# Substitutions in a nanobody against a Xanthomonadaceae HNH endonuclease

The target is an HNH endonuclease from Xanthomonadaceae.

Target sequence: MSLDLALEISRDYKKQAFLRDEGRCRYCGLDFLHSLSAFWSYTADHIVAKSVGGRDILDNVVISCKACNEALCRAGHLLTFEDRLNYIASREADRTPIYQAWCDVLGRGG

Starting nanobody, numbered sequentially along the chain: DVQLQESGGGLVQAGGSLRLSCAASGSLLDMVKVGWWRQAPGKEREFVARIDSDGFRLLADSVKGRFTISIDSAENTLALQMNRLKPEDTAVYYCFALGYGTYWGQGTQVTVSS

Structure prediction before any mutation:
């Protein structure tokens, strides 16, 4: 069976989102093509959740890593991309110092 | 500590352009993320754009296609080129950097008149 990725993309708004978002988490920038493990961690995040009327359309979906998706789900009330982006950026500020410290400990450039 | 100082703000007509600069006392290229936030009167601060340590640029949807973010490594400055400005871009713009700490500039006012 041959894979026709172009045809699959034309039929699947989530794959269209992956292409639009350049294979990166739209919130934190995680590169899903850095490794196979990273690739398996991507998800499609509905900006307006389906439970409150969000639609399965390209304009309501961004590509997100599971960590960002879970954080946004726990926060609960963020119904715009900008509010969701601001929330994640705030969480990144809290976690960046310990990330940098671990890079130093393990001999990796930050 | 890293110290950040913005410049280049001002008053501009809708459709116009401005270039903001952020001078840093420590190496911007050594930061995990560097970028810009803004705060309009009566609103919460919102993300505008950033550059990650691997060079990936992330822009808010409201400015994508109009704003460009860059680092001048020789001058150790972060720039925000703002084109096709709209009244809703009116805000105080803050430079930020993330590393061993979170560092903010004092802000520069951008006002876009209709």
């Amino acid at each position: 069976m041959s894979l026709d990725l172009a045809l699959e993309i034309s039929r699947d708004y989530k794959k269209q989102a992956f292409l639009r978002d350049e294979g990166r988490c739209r919130y934190c920038g995680l590169d899903f093509l850095h490794s196979l493990s990273a690739f398996w961690s991507y998800t499609a995040d509905h900006i307006v959740a389906k439970s409150v009327g969000g639609r399965d359309i390209l304009d309501n979906v961004v590509i997100s890593c599971k960590a960002c998706n879970e954080a946004l789900c726990r926060a609960g009330h963020l119904l715009t991309f900008e509010d969701r982006l601001n929330y994640i950026a705030s969480r990144e500020a809290d976690r960046t110092p310990i990330y940098q410290a671990w890079c130093d400990v393990l001999g990796r450039g930050g | 500590d890293v110290q950040l100082q913005e410049s280049g703000g001002g008053l501009v007509q809708a459709g116009g352009s401005l270039r903001l600069s952020c001078a840093a006392s420590g190496s911007l290229l050594d930061m995990v993320k560097v970028g810009w936030w803004r705060q309009a009167p009566g609103k919460e601060r919102e993300f505008v754009a950033r550059i990650d340590s691997d060079g990936f640029r992330l822009l808010a949807d409201s400015v994508k296609g109009r704003f460009t973010i860059s680092i001048d490594s020789a001058e150790n400055t972060l720039a925000l080129q703002m084109n096709r400005l709209k009244p809703e871009d009116t805000a105080v713009y803050y430079c930020f950097a993330l590393g061993y700490g979170t560092y903010w500039g004092q802000g520069t006012q951008v006002t876009v008149s209709s």

All structures and binding outcomes described here come from computational prediction, not from measurement.

## Lysine in place of Thr102

Lysine in place of Thr102, in the binder's CDR3, is predicted to improve binding. Threonine only grazes the target's Ala93, whereas the longer, positively charged lysine rests against it and forms a salt bridge with the target's Asp94. This new pairing seems to outweigh two losses elsewhere: the salt bridge from binder Lys33 to target Glu92, and the hydrogen bond from binder Arg50 to the backbone of target Tyr27. The variant becomes the working design.

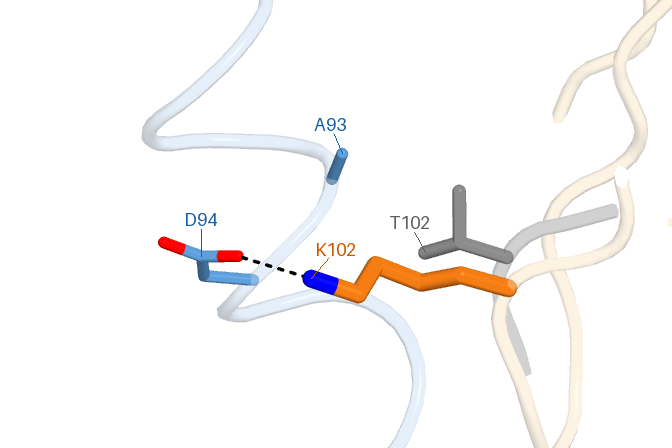
Lysine in place of Thr102 beside Ala93 and Asp94, with the old side chain gray, the new one orange and the target's residues blue. Throughout, dashed lines are the polar contacts of just the one model drawn; the discussion ignores those that don't recur across predictions.

## Methionine in place of Asp52, valine in place of Gly99

With methionine in place of Asp52 in CDR2 and valine in place of Gly99 in CDR3, the variant ranks worse. Asp52 lies at the edge of contact with the target's Cys28, and Gly99 brushes the target's Thr96, Pro97 and Gln100. The variant cannot be placed reliably on the target. Larger side chains may crowd these spots, but either could be responsible, and both are dropped.

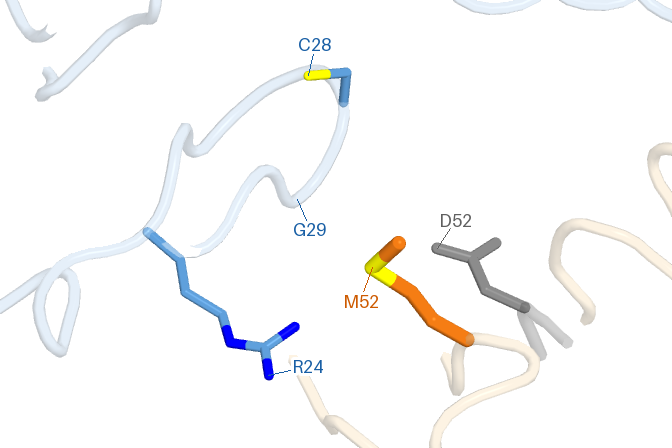
Methionine in place of Asp52, with the target's Arg24, Cys28 and Gly29.

## Asparagine in place of Lys33, alanine in place of Gly99

Asparagine in place of Lys33 in CDR1, together with alanine in place of Gly99, is predicted to be severely damaging. Lys33 lies against the target's acidic Glu92, and asparagine has neither its reach nor its charge. Alanine adds only a methyl group, though even that can matter where a loop needs glycine's flexibility. No dependable binding arrangement emerges to separate these possibilities, and neither substitution is kept.

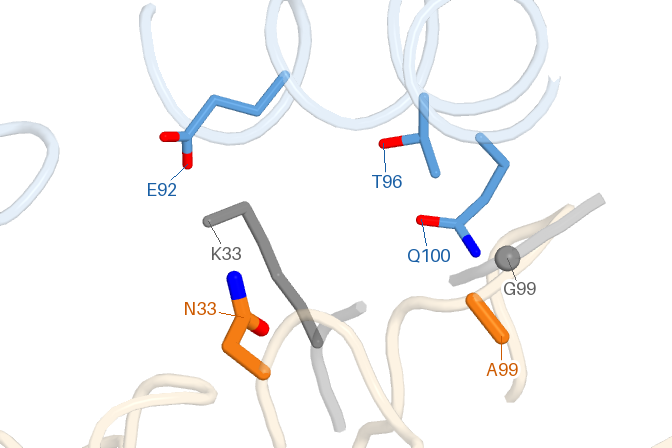
Asparagine in place of Lys33 and alanine in place of Gly99, with the target's Glu92, Thr96 and Gln100.

## Tyrosine in place of Lys33 and of Phe56

The variant with tyrosine in place of both Lys33 and Phe56 is expected to be a much weaker binder. It removes the positive charge beside the target's Glu92 and adds a hydroxyl to the CDR2 ring that covers the target's Arg24 and Gly29. Its position on the target is uncertain, so the loss cannot be traced to one site. The working design is unchanged.

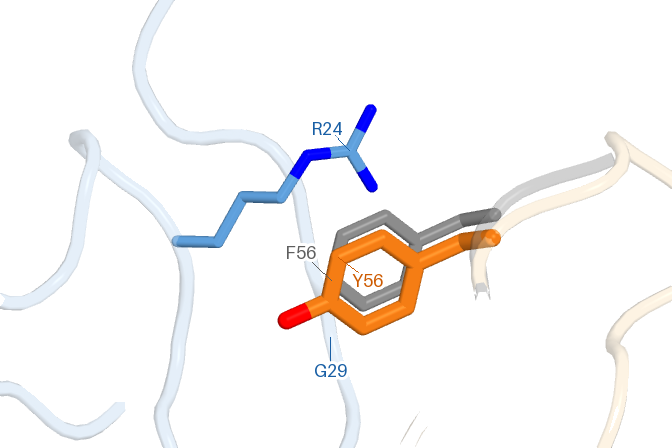
Tyrosine in place of Phe56, with the target's Arg24 and Gly29.

## Tyrosine in place of Leu98, phenylalanine in place of Tyr100

Tyrosine in place of Leu98 and phenylalanine in place of Tyr100, both in CDR3, are together predicted to be advantageous. Tyr98 meets the same target residues as leucine, Ala93 and Thr96, but offers this stretch of helix a broader surface. Phe100 stays against the target's Gln100 and Asp104, giving up the hydrogen bond to Asp104 while a backbone hydrogen bond forms with Gln100.

Elsewhere, binder Val32 gains contact with target Gln100, and binder Trp37 trades target Asn86 for Ser90. The nanobody may sit a little differently along the helix, although neither substitution can be credited alone. Both join Lys102 in the working design.

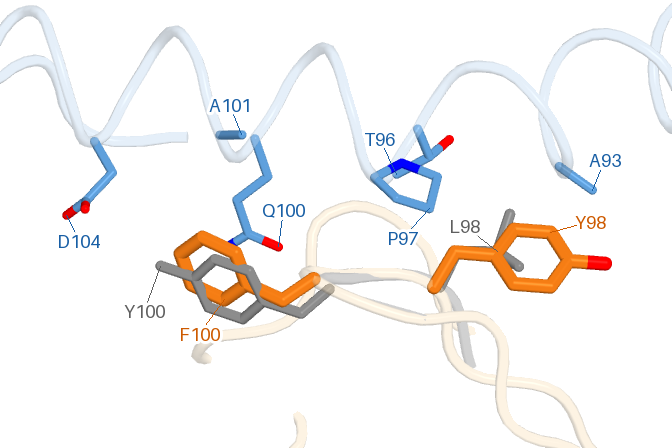
Tyrosine in place of Leu98 and phenylalanine in place of Tyr100, with the target's Ala93, Thr96, Gln100 and Asp104.

## Tyrosine in place of Lys33 and of Gly101

Putting tyrosine in place of Lys33 and of Gly101 is predicted to impair binding greatly, and leaves no convincing model of the complex. Gly101, in CDR3, only skims the target's Pro97, and a ring there may not suit the loop. This is also another setback involving the loss of Lys33, which suggests, without isolating it, that lysine matters beside the target's Glu92. Both original residues stay.

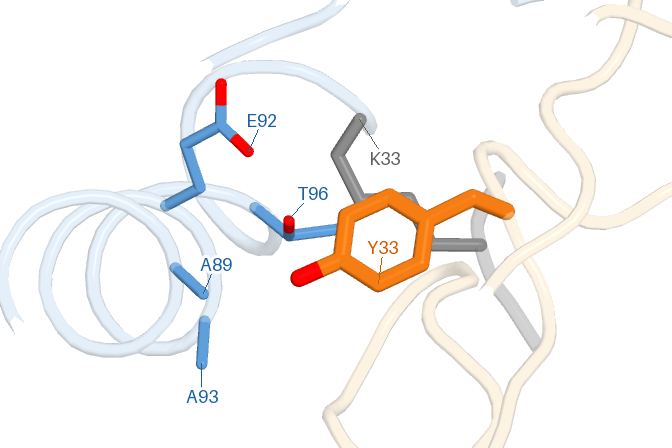
Tyrosine in place of Lys33, with the target's Ala89, Glu92, Ala93 and Thr96.

## Aspartate in place of Ser53, serine in place of Tyr98

Aspartate in place of Ser53 in CDR2, combined with serine in place of Tyr98, ranks far worse. Ser53 makes a hydrogen bond to the backbone of the target's Gly110, while Tyr98 covers the target's Ala93 and Thr96. Serine is probably too small to replace that ring, and aspartate might be unwelcome near backbone oxygens. These remain guesses, because the variant has no well-defined placement. It is discarded.

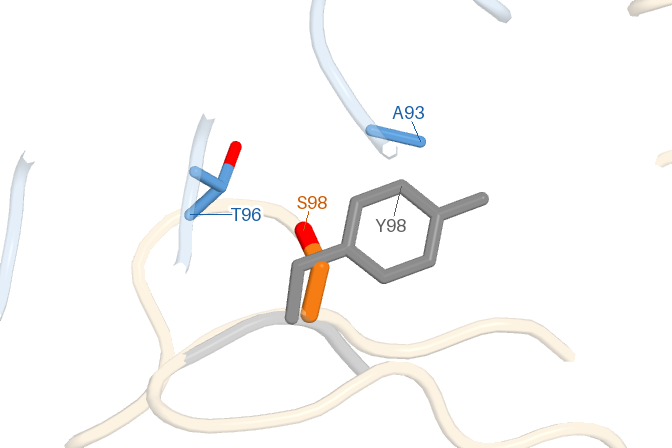
Serine in place of Tyr98, with the target's Ala93 and Thr96.

## Lysine in place of Val32

Lysine in place of Val32, in CDR1, is predicted to be tolerated, with no clear gain. Like valine, it touches the target's Thr96, Tyr99 and Gln100. Its hydrocarbon stem can plausibly stand in for valine, while its charge finds no partner. The working design keeps Val32.

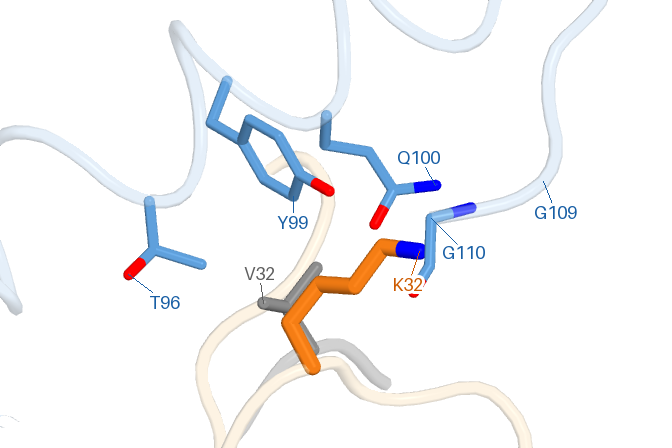
Lysine in place of Val32, with the target's Thr96, Tyr99, Gln100 and Gly110.

## Threonine in place of Ser53

With threonine in place of Ser53, the variant ranks about the same. Threonine retains a hydroxyl, yet it loses the hydrogen bond to the backbone of the target's Gly110 and makes no lasting contact of its own. That bond appears to contribute little. Ser53 remains.

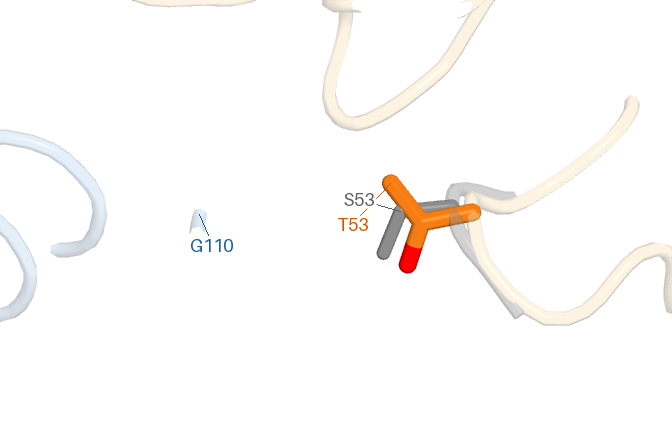
Threonine in place of Ser53, with the target's Gly110.

## Asparagine in place of Val32, serine in place of Asp54

Asparagine in place of Val32, paired with serine in place of Asp54 in CDR2, is predicted to strengthen binding. Asn32 keeps contact with the target's Thr96 and Tyr99, lets go of Gln100, and adds a hydrogen bond to the backbone of Gly110, something valine's side chain cannot do. Ser54 gives up a salt bridge with the target's Arg24 and no longer engages the target consistently, while binder Leu58 comes to rest on target Cys28.

The salt bridge is apparently expendable in this combination, perhaps because charges exposed to water gain little from pairing. The benefit belongs to the two substitutions together, and both enter the working design.

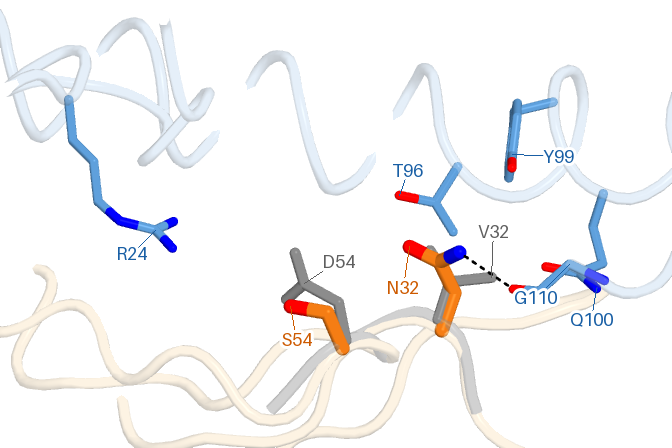
Asparagine in place of Val32 and serine in place of Asp54, with the target's Arg24, Thr96, Tyr99 and Gly110.

## Glutamine in place of Ser53, methionine in place of Phe100

Glutamine in place of Ser53 and methionine in place of Phe100 leave predicted binding essentially unchanged. Ser53 now only grazes the target's Gly110, and the longer glutamine reaches its backbone with a hydrogen bond. Met100 keeps phenylalanine's contacts with the target's Gln100 and Ala101 but not Asp104, and binder Asn32 slips off target Tyr99. These changes may cancel, or each may matter little. Neither substitution is adopted.

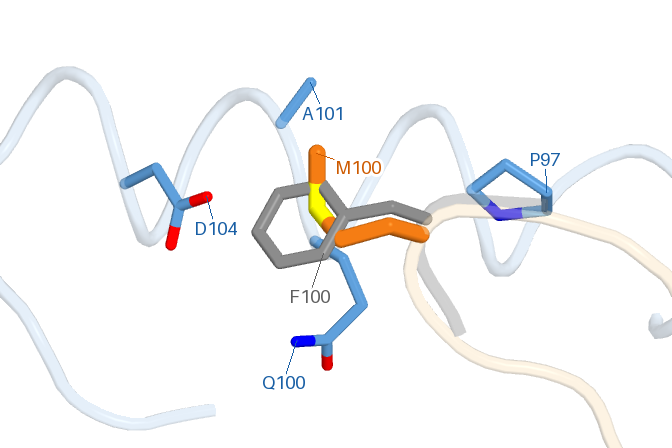
Methionine in place of Phe100, with the target's Pro97, Gln100, Ala101 and Asp104.

## Alanine in place of Gly101

Alanine in place of the binder's Gly101 is predicted to be neutral. Both residues make only marginal contact with the target's Pro97, so there seems to be room for a methyl group but nothing for it to gain. The working design retains glycine.

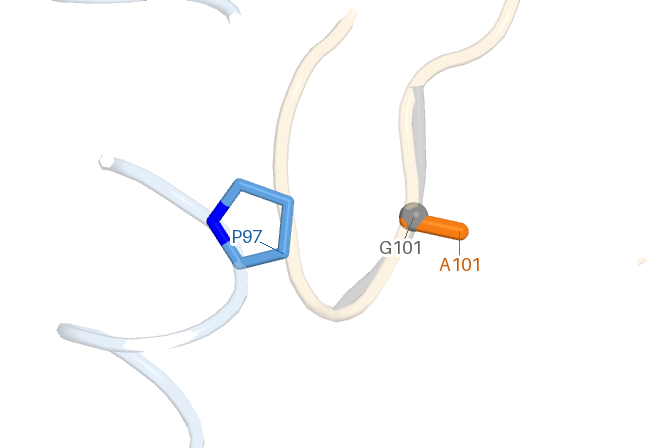
Alanine in place of Gly101, with the target's Pro97.

## Glutamate in place of Phe56

Glutamate in place of Phe56 is predicted to weaken binding sharply. Phenylalanine lays a flat, nonpolar face against the target's Arg24 and Gly29. Glutamate might seem a natural partner for arginine, but the variant settles into no trustworthy arrangement. The likely lesson is that this target loop needs to be covered by a ring more than it needs an opposite charge. Phe56 stays.

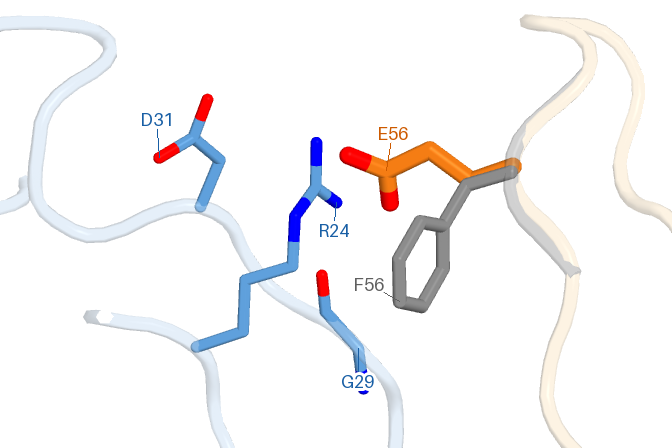
Glutamate in place of Phe56, laid onto the earlier design's pose, with the target's Arg24, Gly29 and Asp31.

## Phenylalanine in place of Tyr98, tyrosine in place of Gly101

Phenylalanine in place of Tyr98, with tyrosine in place of Gly101, is expected to give a weaker binder. Tyr98 by now touches the target's Glu92 as well as Ala93 and Thr96, and phenylalanine, lacking the hydroxyl, keeps only the latter two. Tyr101 finds no stable contact. Binder Ser62 gains a backbone hydrogen bond with target Glu82, but binder Trp37 loses target Ser90. Either the missing hydroxyl or the added bulk could explain the decline, and the pair is set aside.

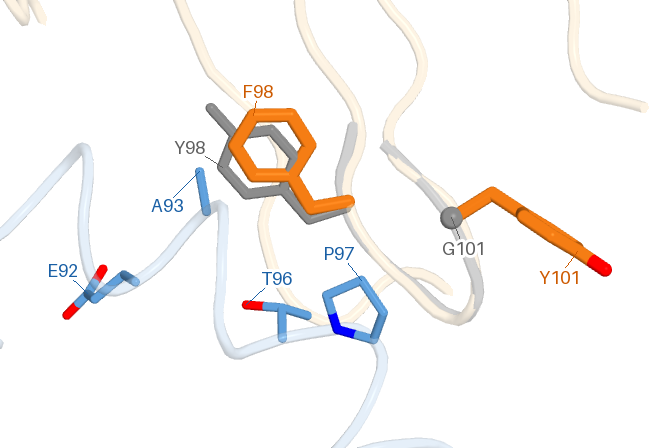
Phenylalanine in place of Tyr98 and tyrosine in place of Gly101, with the target's Glu92, Ala93, Thr96 and Pro97.

## Asparagine in place of Tyr98, valine in place of Phe100

Asparagine in place of Tyr98 and valine in place of Phe100 are together predicted to be highly damaging. Asn98 still meets the target's Ala93 and Thr96 but misses Glu92. Val100 only brushes the target's Pro97 and Gln100, and binder Asn32 loses its hydrogen bond to target Gly110. Shrinking both side chains probably leaves too little of CDR3 against the helix. Neither is carried forward.

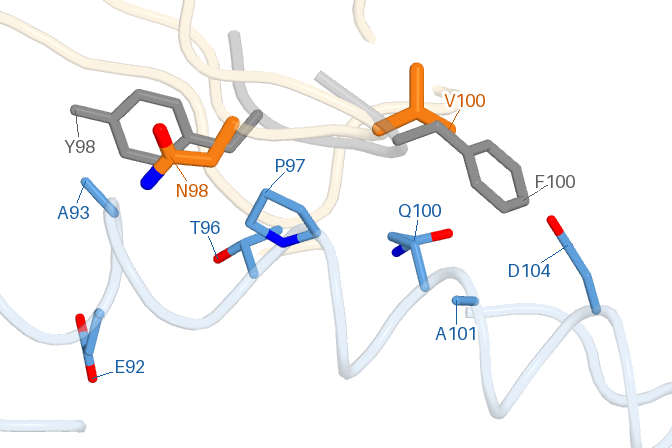
Asparagine in place of Tyr98 and valine in place of Phe100, with the target's Glu92, Ala93, Thr96 and Gln100.

## Asparagine in place of Phe100

Asparagine in place of Phe100, on its own, ranks about level with the working design. Close contact with the target's Gln100, Ala101 and Asp104 gives way to glancing contact with Pro97, Gln100 and Asp104. The ring therefore appears dispensable, which points to position 98 as the likelier source of the preceding loss, although valine is never tested alone. Phe100 is retained.

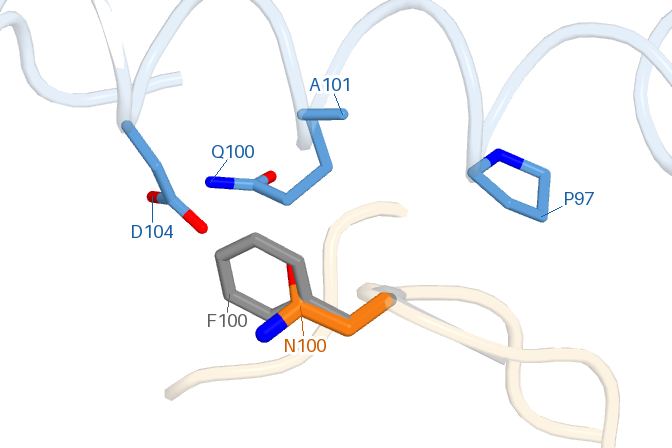
Asparagine in place of Phe100, with the target's Pro97, Gln100, Ala101 and Asp104.

## What the predictions favor against this target

The best design overall carries Asn32, Ser54, Tyr98, Phe100 and Lys102. It ranks far better than the starting nanobody, and its predicted interface is of moderate confidence.

Final sequence: DVQLQESGGGLVQAGGSLRLSCAASGSLLDMNKVGWWRQAPGKEREFVARIDSSGFRLLADSVKGRFTISIDSAENTLALQMNRLKPEDTAVYYCFAYGFGKYWGQGTQVTVSS

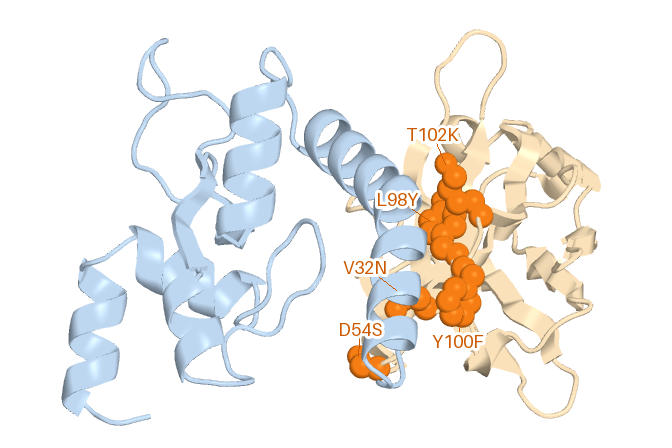
The whole final complex, with the target pale blue, the binder pale orange and the side chains that differ from the start as orange spheres.

The predictions favor positive charge facing the acidic residues of the target's helix. Binder Lys102 pairs with Asp94 and is the only substitution predicted to help on its own. Binder Arg50 pairs with Glu92, and Lys33 lies against that same residue. Every variant lacking Lys33 ranks far worse, though each carries a second change.

They also favor aromatic side chains at two binder sites: phenylalanine at 56, over the target's Arg24 and Gly29, and tyrosine at 98, over Glu92, Ala93 and Thr96. The framework supplies contacts that no substitution tests, with Trp37 and Phe47 along the target's helix from Leu85 to Ser90, and Asp61 paired with the target's Arg26.

Binder positions 32, 53 and 100 accept several kinds of side chain, with the hydrogen-bonding Asn32 favored in combination with Ser54. The predictions argue most directly against glutamate at 56. On the evidence of paired substitutions, they also discourage replacing Lys33 or Gly99, putting a small polar residue at 98, or adding a bulky ring at 101.